# Mutating a minibinder against adenylate kinase

The target is adenylate kinase from Amoebophilaceae.

Target sequence: MANIVLLGPPGAGKGTQSERIVSQYNLTPIVPGNLMREHINQDTSVGRLLSNYINEGMLAPHKVVMDLVEEQVKAQKHGFKFLFDGFPRAIAQAISLDELLPKHGHQLDAVIFLDVPDEIVKERIRDRAKVSGRVDDQSDEKIATRLEIYHSETLPVVDYYEKQNKLYRVEGMGPVEDVFERIIQVINPLYHK

Starting binder: PPTREEARSVIEEIIDVVFDNGEEYTPLGIKLFQALVAIIFSGGKSTAAYERAKELLEEWRNQ

Modelled complex:
Amino acid sequence: MANIVLLGPPGAGKGTQSERIVSQYNLTPIVPGNLMREHINQDTSVGRLLSNYINEGMLAPHKVVMDLVEEQVKAQKHGFKFLFDGFPRAIAQAISLDELLPKHGHQLDAVIFLDVPDEIVKERIRDRAKVSGRVDDQSDEKIATRLEIYHSETLPVVDYYEKQNKLYRVEGMGPVEDVFERIIQVINPLYHK
Amino acid sequence: PPTREEARSVIEEIIDVVFDNGEEYTPLGIKLFQALVAIIFSGGKSTAAYERAKELLEEWRNQ
Repeated sequence: MANIVLLGPPGAGKGTQSERIVSQYNLTPIVPGNLMREHINQDTSVGRLLSNYINEGMLAPHKVVMDLVEEQVKAQKHGFKFLFDGFPRAIAQAISLDELLPKHGHQLDAVIFLDVPDEIVKERIRDRAKVSGRVDDQSDEKIATRLEIYHSETLPVVDYYEKQNKLYRVEGMGPVEDVFERIIQVINPLYHK
Repeated sequence: PPTREEARSVIEEIIDVVFDNGEEYTPLGIKLFQALVAIIFSGGKSTAAYERAKELLEEWRNQ
């Protein structure tokens, strides 16, 4: 079993592929937004989660993300493996993940990058906002801002893992089934079966 | 004061913007997260935190 990071630009179809990977390989998904939703919905621990940050005068959402991720990694027995989706999003998070996983008896085995041209990403972001019910009036300026944040912060993460020989570039173009098959061809050898 | 459902709806929108739409490092995302925390610590009852959160979400929609 393998610990996997799934990277890609906004609108690359990452969520759909993430669900398929989790199902196919019985991985534990780590998605920071969903972890935050779980804490809020359970109504039992959100104040404790946030208390360490309140006393420092400024809450840093990215530090909360690290705590959410570590909590999940600590909760799993050594034999269970993770799919990280939406994390890491910055070099600092990637470095922290490299420190975090060995502390808990894990290692990162592969980073899969969904490679999609920017123009296609923009089109998919617009179409997805319309279907998902998220912000029907999302402007072209907001879409460009999301891509700029991605380019300036997330693409260096791709380079970081490439220098470690853990990065696998997967063509993100084409039907969902074809993209998933390319992902399978990366993951299956990690299982040595 | 906002209803429980109104507070939860605003909380969900903030999570979507901050964590799902990549705003965790931006000034607007930080302000949204601060408003989220204020709503949570009031048990969803702070009108001021709720109205501030709605103002920030409208700012996000109009960018």

All structures and binding effects described here are computed predictions, not measurements.

## R8->K/F41->W

What do lysine in helix 1 and tryptophan in helix 2 do to the starting template?

Prediction: Computed binding goes down. Binder R8 grazes target N41, while F41 rests against target G47, L50 and I54. The candidate cannot be placed reliably, so neither mutation can be singled out. The template stays.

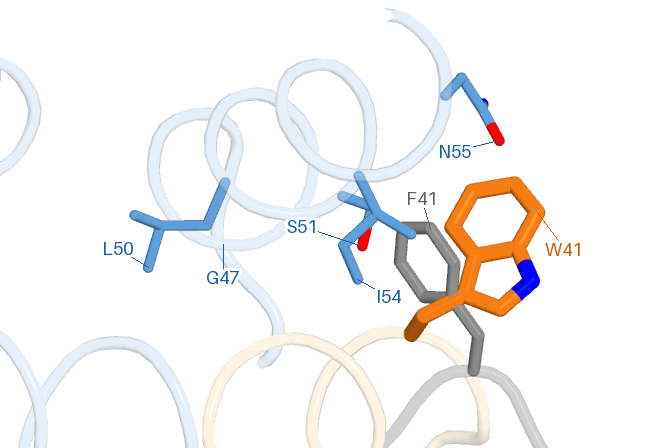
F41->W near target G47, L50 and I54, with the old side chain gray, the new one orange and target residues blue. Throughout, dashed lines are the polar contacts of just the one model drawn; some don't hold up in repeat predictions, and the text doesn't count them.

## D20->N

Can a neutral amide replace this helix 1 aspartate?

Prediction: Predicted binding is weaker, and D20 stays. It forms a salt bridge with target R37, so the charge may matter, though the candidate's own placement is uncertain.

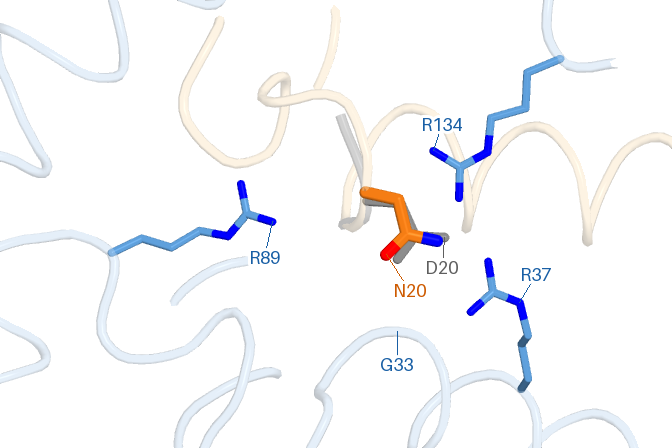
D20->N, overlaid on the template's pose, near target R37 and R89.

## R8->E/F19->N/E24->K/F33->Y

What follows from reversing two charges and replacing two phenylalanines?

Prediction: Computed binding goes down, leaving the template unchanged. Binder F19 and F33 cover nonpolar target residues, including M36 and L50 respectively, and E24 pairs with target R89. Added polarity or charge repulsion could be responsible, but no dependable pose emerges.

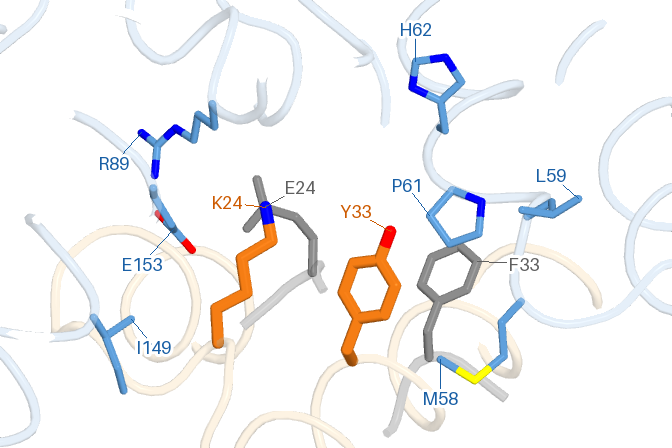
F33->Y and E24->K near target L59, P61 and R89.

## E24->Y

How does an aromatic ring fare in the loop after helix 1?

Prediction: Predicted binding is much stronger, and this candidate becomes the template. Glutamate touches target P61 and forms a salt bridge with R89; tyrosine lies against target H62, V65, R89 and Q93. Broader coverage seems to outweigh the lost charge pair. Elsewhere, binder W60 gains contact with target R134, while F19 loses a backbone hydrogen bond to target R89.

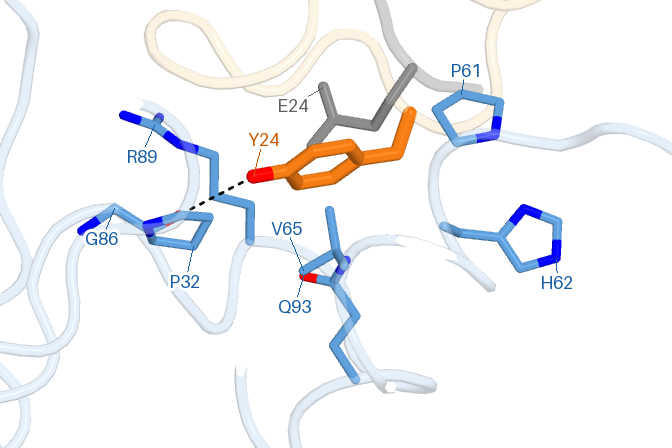
E24->Y among target H62, V65, R89 and Q93.

## E23->A/Y24->F

What if the loop sheds a carboxylate and a hydroxyl?

Prediction: Computed binding goes down sharply, so the template stays. Binder position 23 loses its glancing contact with target P61. F24 meets target P61, V65 and R89 but misses H62 and Q93, and helix 3 contacts with target R134 and K142 disappear. The hydroxyl may suit those polar loop neighbours, although its effect is not isolated.

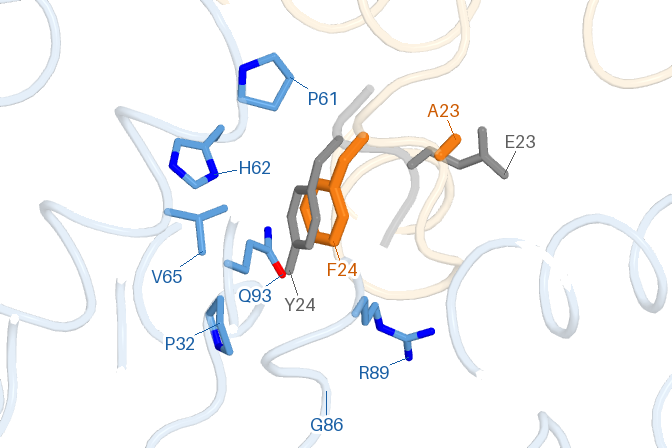
Y24->F and E23->A near target P61, H62 and Q93.

## F19->I/F41->W

How do a branched side chain at 19 and a larger ring at 41 compare?

Prediction: Predicted binding is much weaker, and both phenylalanines stay. Binder I19 keeps target P32, G33 and M36 but loses V65, while W41 trades target L50 for S51. Binder F33 and V37 also leave target L59, suggesting a poorer nonpolar fit across both helices.

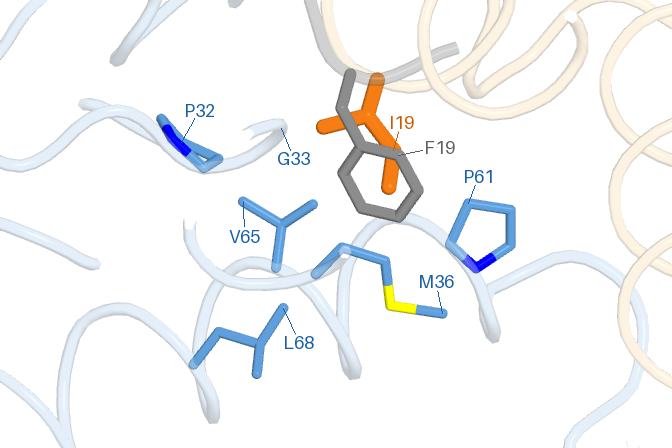
F19->I near target P32, M36 and V65.

## F19->M

Can flexible methionine stand in for this ring?

Prediction: Computed binding goes down, and F19 remains. Methionine also touches target P32, G33 and M36 without reaching V65. The site apparently rewards the ring's shape as well as its hydrophobicity.

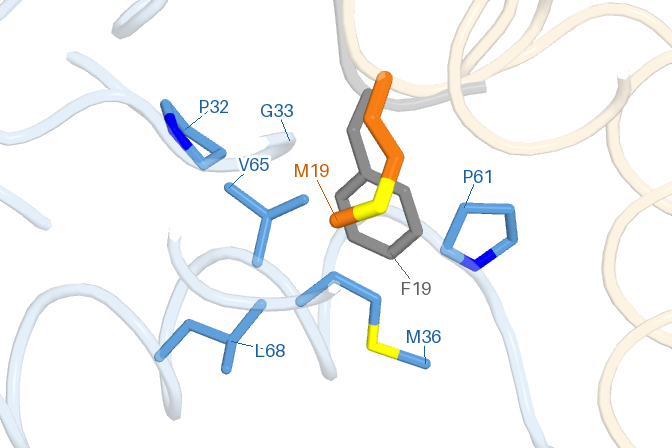
F19->M near target P32, M36 and V65.

## E12->N/F19->I/D20->H/E23->D

What happens when helix 1 and the loop change together?

Prediction: Predicted binding is far weaker, and nothing carries forward. The mutations remove the F19 ring and both acids that pair with target R37, binder E12 and D20. Any of these could contribute; the candidate has no trustworthy pose.

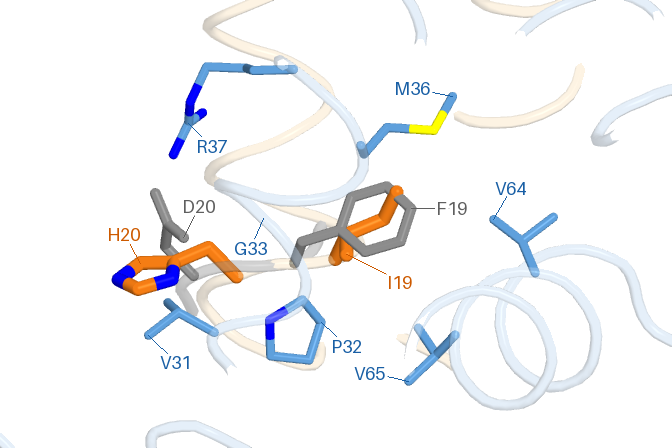
F19->I and D20->H near target M36, R37 and V65.

## L36->E/W60->E/R61->P/N62->H

What comes of an acid in helix 2 and a rewritten end to helix 3?

Prediction: Computed binding goes down steeply, and the template holds. Binder L36 skims target M36, W60 and R61 lean on target R134, and N62 makes a backbone hydrogen bond to target K142. The new contacts are unresolved, but losing the large ring or distorting the helix with proline could hurt.

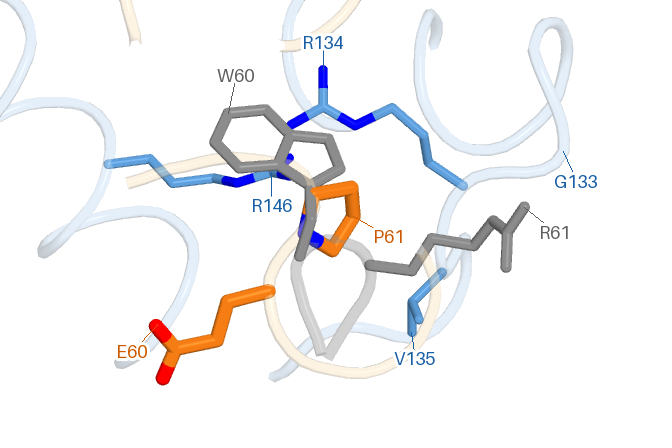
R61->P and W60->E, overlaid on the template's pose, near target G133 and R134.

## E12->Q/V18->M

How does helix 1 respond to an amide and a longer nonpolar side chain?

Prediction: Predicted binding is weaker, so neither mutation is kept. Binder Q12 only brushes target R37, though D16 takes over the salt bridge. M18 touches target P61 as valine does, and binder V37 loses target L59. These mixed changes offer no clear cause.

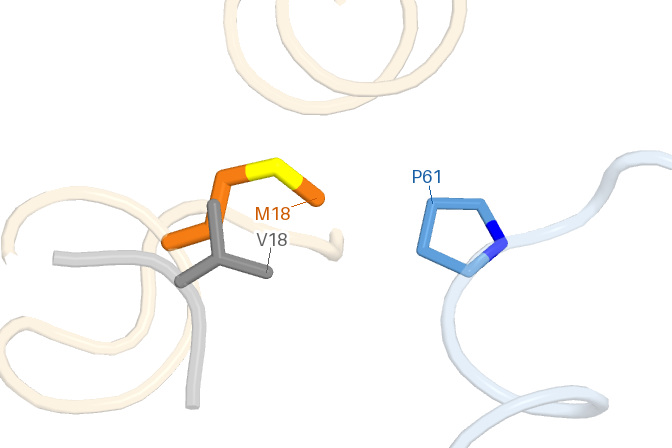
V18->M beside target P61.

## E12->M/I15->V/N21->E/L36->M

What if an acid moves along helix 1 amid several nonpolar substitutions?

Prediction: Computed binding goes up, and all four mutations enter the template. Binder M12 settles against target I40, leaving D16 to pair with target R37. V15 keeps target G33, M36 and R37 but gives up I40. Where N21 grazes target R89 and R134, E21 forms a salt bridge with target R128. Binder position 36 remains peripheral. No single mutation can take the credit.

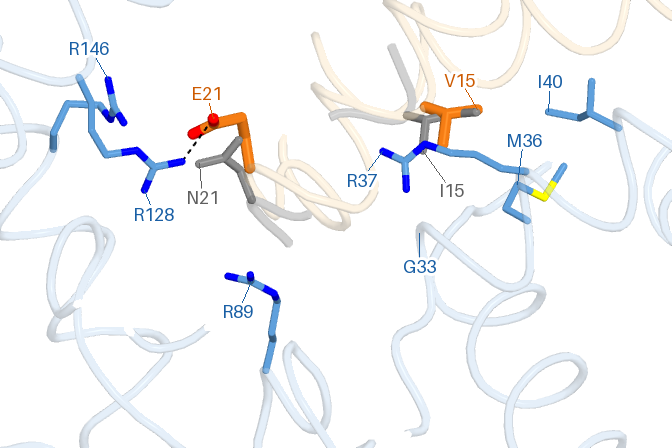
I15->V and N21->E near target M36, R37 and R128.

## I40->P

How does proline fare late in helix 2?

Prediction: Predicted binding is much weaker, and isoleucine stays. Binder I40 covers target V46 and L50, whereas proline meets only target G47. Binder F41 loses target L50 too, perhaps because proline distorts the helical turn.

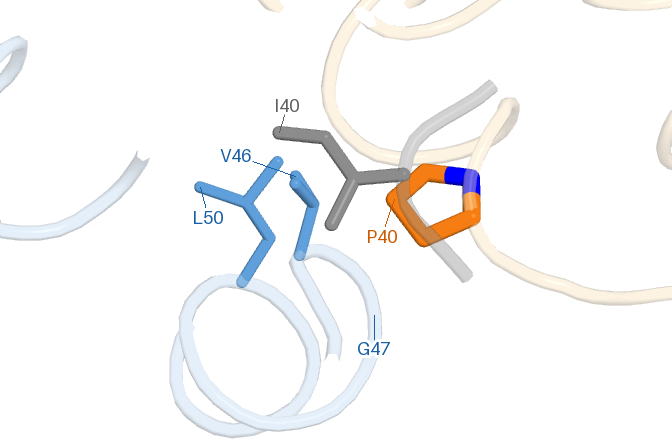
Binder I40->P near target V46, G47 and L50.

## E21->I

Does it matter whether position 21 is charged?

Prediction: Computed binding is about the same, and the template keeps E21. Isoleucine exchanges the salt bridge to target R128 for contact with target R146. Either the bridge contributes little or the new contact compensates.

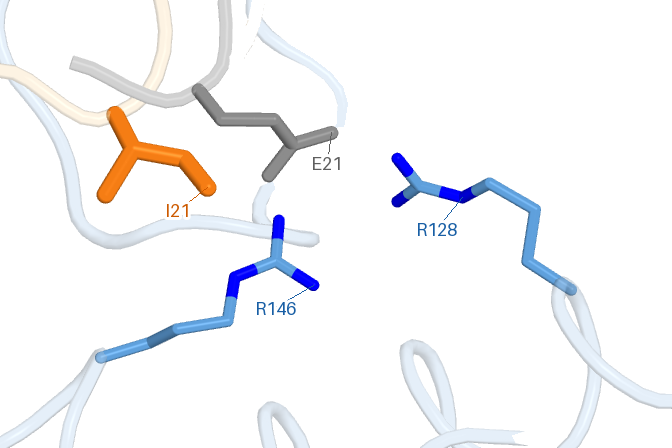
E21->I near target R128 and R146.

## D20->Q

What does a longer amide do at position 20?

Prediction: Predicted binding is weaker, so D20 remains. Its salt bridge with target R37 becomes a hydrogen bond, and its backbone hydrogen bond to target R89 disappears. Binder F19 also loses target P32 and G33. Together with D20->N, this suggests that the negative charge matters.

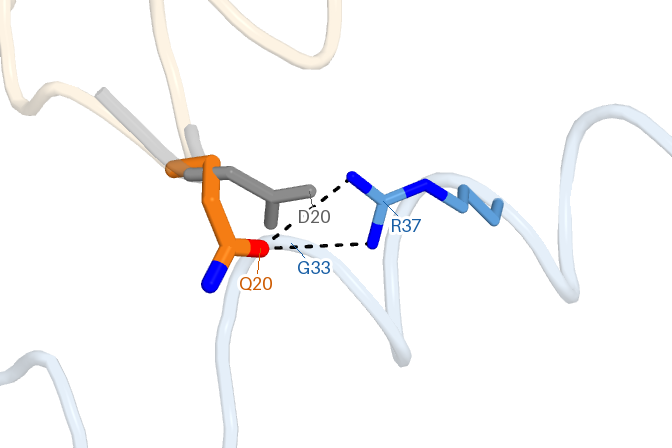
D20->Q near target G33 and R37.

## Y25->L/I30->A

What do smaller side chains do in the loop and early helix 2?

Prediction: Computed binding goes up, making this the template. Binder Y25 touches target H62 and A90, whereas L25 lies against target R89. A30 sits against target P61, which I30 only skims. Binder Y24 regains target H62 and hydrogen-bonds to Q93, so the pair may give the loop room to settle.

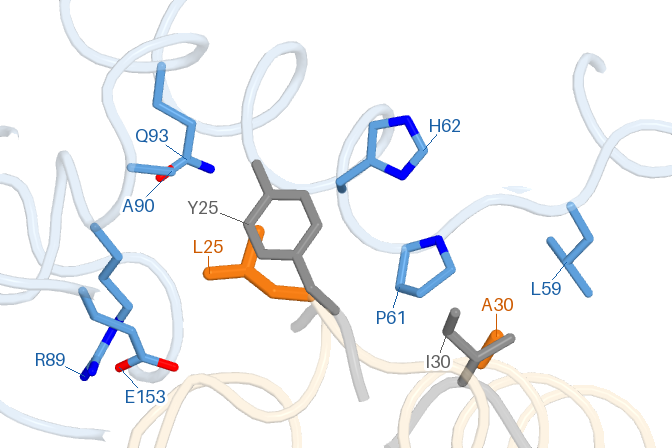
Y25->L and I30->A near target P61, H62 and R89.

## L25->P

What is the effect of proline in the loop?

Prediction: Predicted binding is far weaker, and L25 stays. Proline gives up target R89 for a faint contact with E153. Binder P27 and A30 gain target M58, while F33 and V37 lose target L59. A constrained loop may be shifting helix 2.

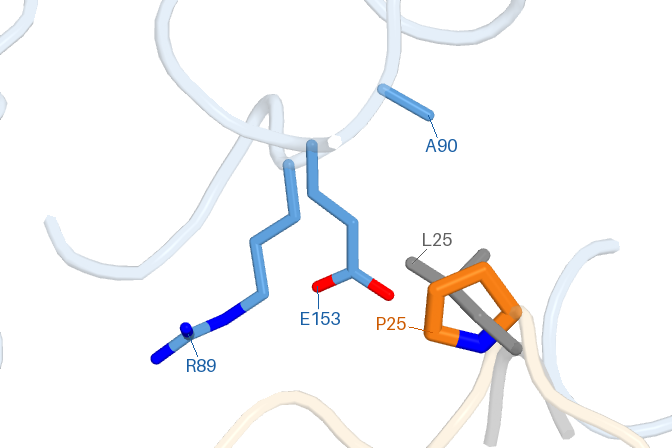
L25->P near target R89, A90 and E153.

## E12->M/I15->V/N21->E/E24->Y/Y25->L/I30->A/L36->M

The best design carries these mutations, and its predicted binding is much stronger than the starting binder's.

Final sequence: PPTREEARSVIMEIVDVVFDEGEYLTPLGAKLFQAMVAIIFSGGKSTAAYERAKELLEEWRNQ

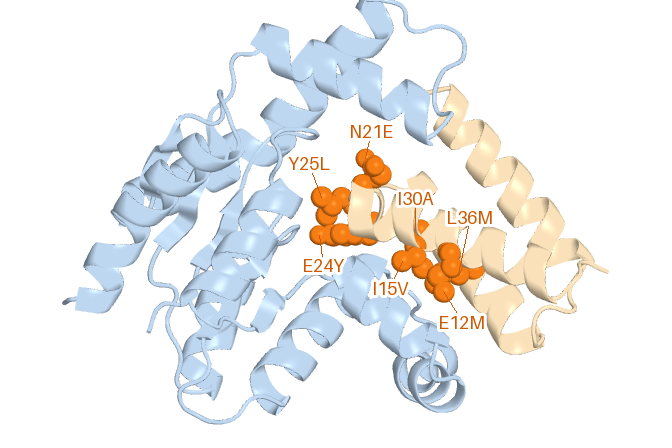
The final complex, with the target pale blue, the binder pale orange and side chains that differ from the start as orange spheres.

## What this target wants from a binder

The predictions favor tyrosine at binder position 24, spanning target P61, H62, V65, R89 and Q93; it is the only mutation shown to help on its own. In helix 1, they favor phenylalanine at 19, reaching from target P32 to V65, and aspartate at 20, facing target R37.

In helix 2, nonpolar binder F33, V37, I40 and F41 cover the target patch around V46, L50, I54 and L59. In helix 3, W60 and R61 rest on target R134, though neither is tested alone. L25 with A30, and M12 with V15, E21 and M36, are favored as sets of binder residues, and position 21 also accepts isoleucine.

The predictions argue against proline at binder positions 25 and 40, neutral amides at 20 and giving up the ring at 19. Phenylalanine at 24 and tryptophan at 41 also look unfavorable, but appear only alongside other mutations.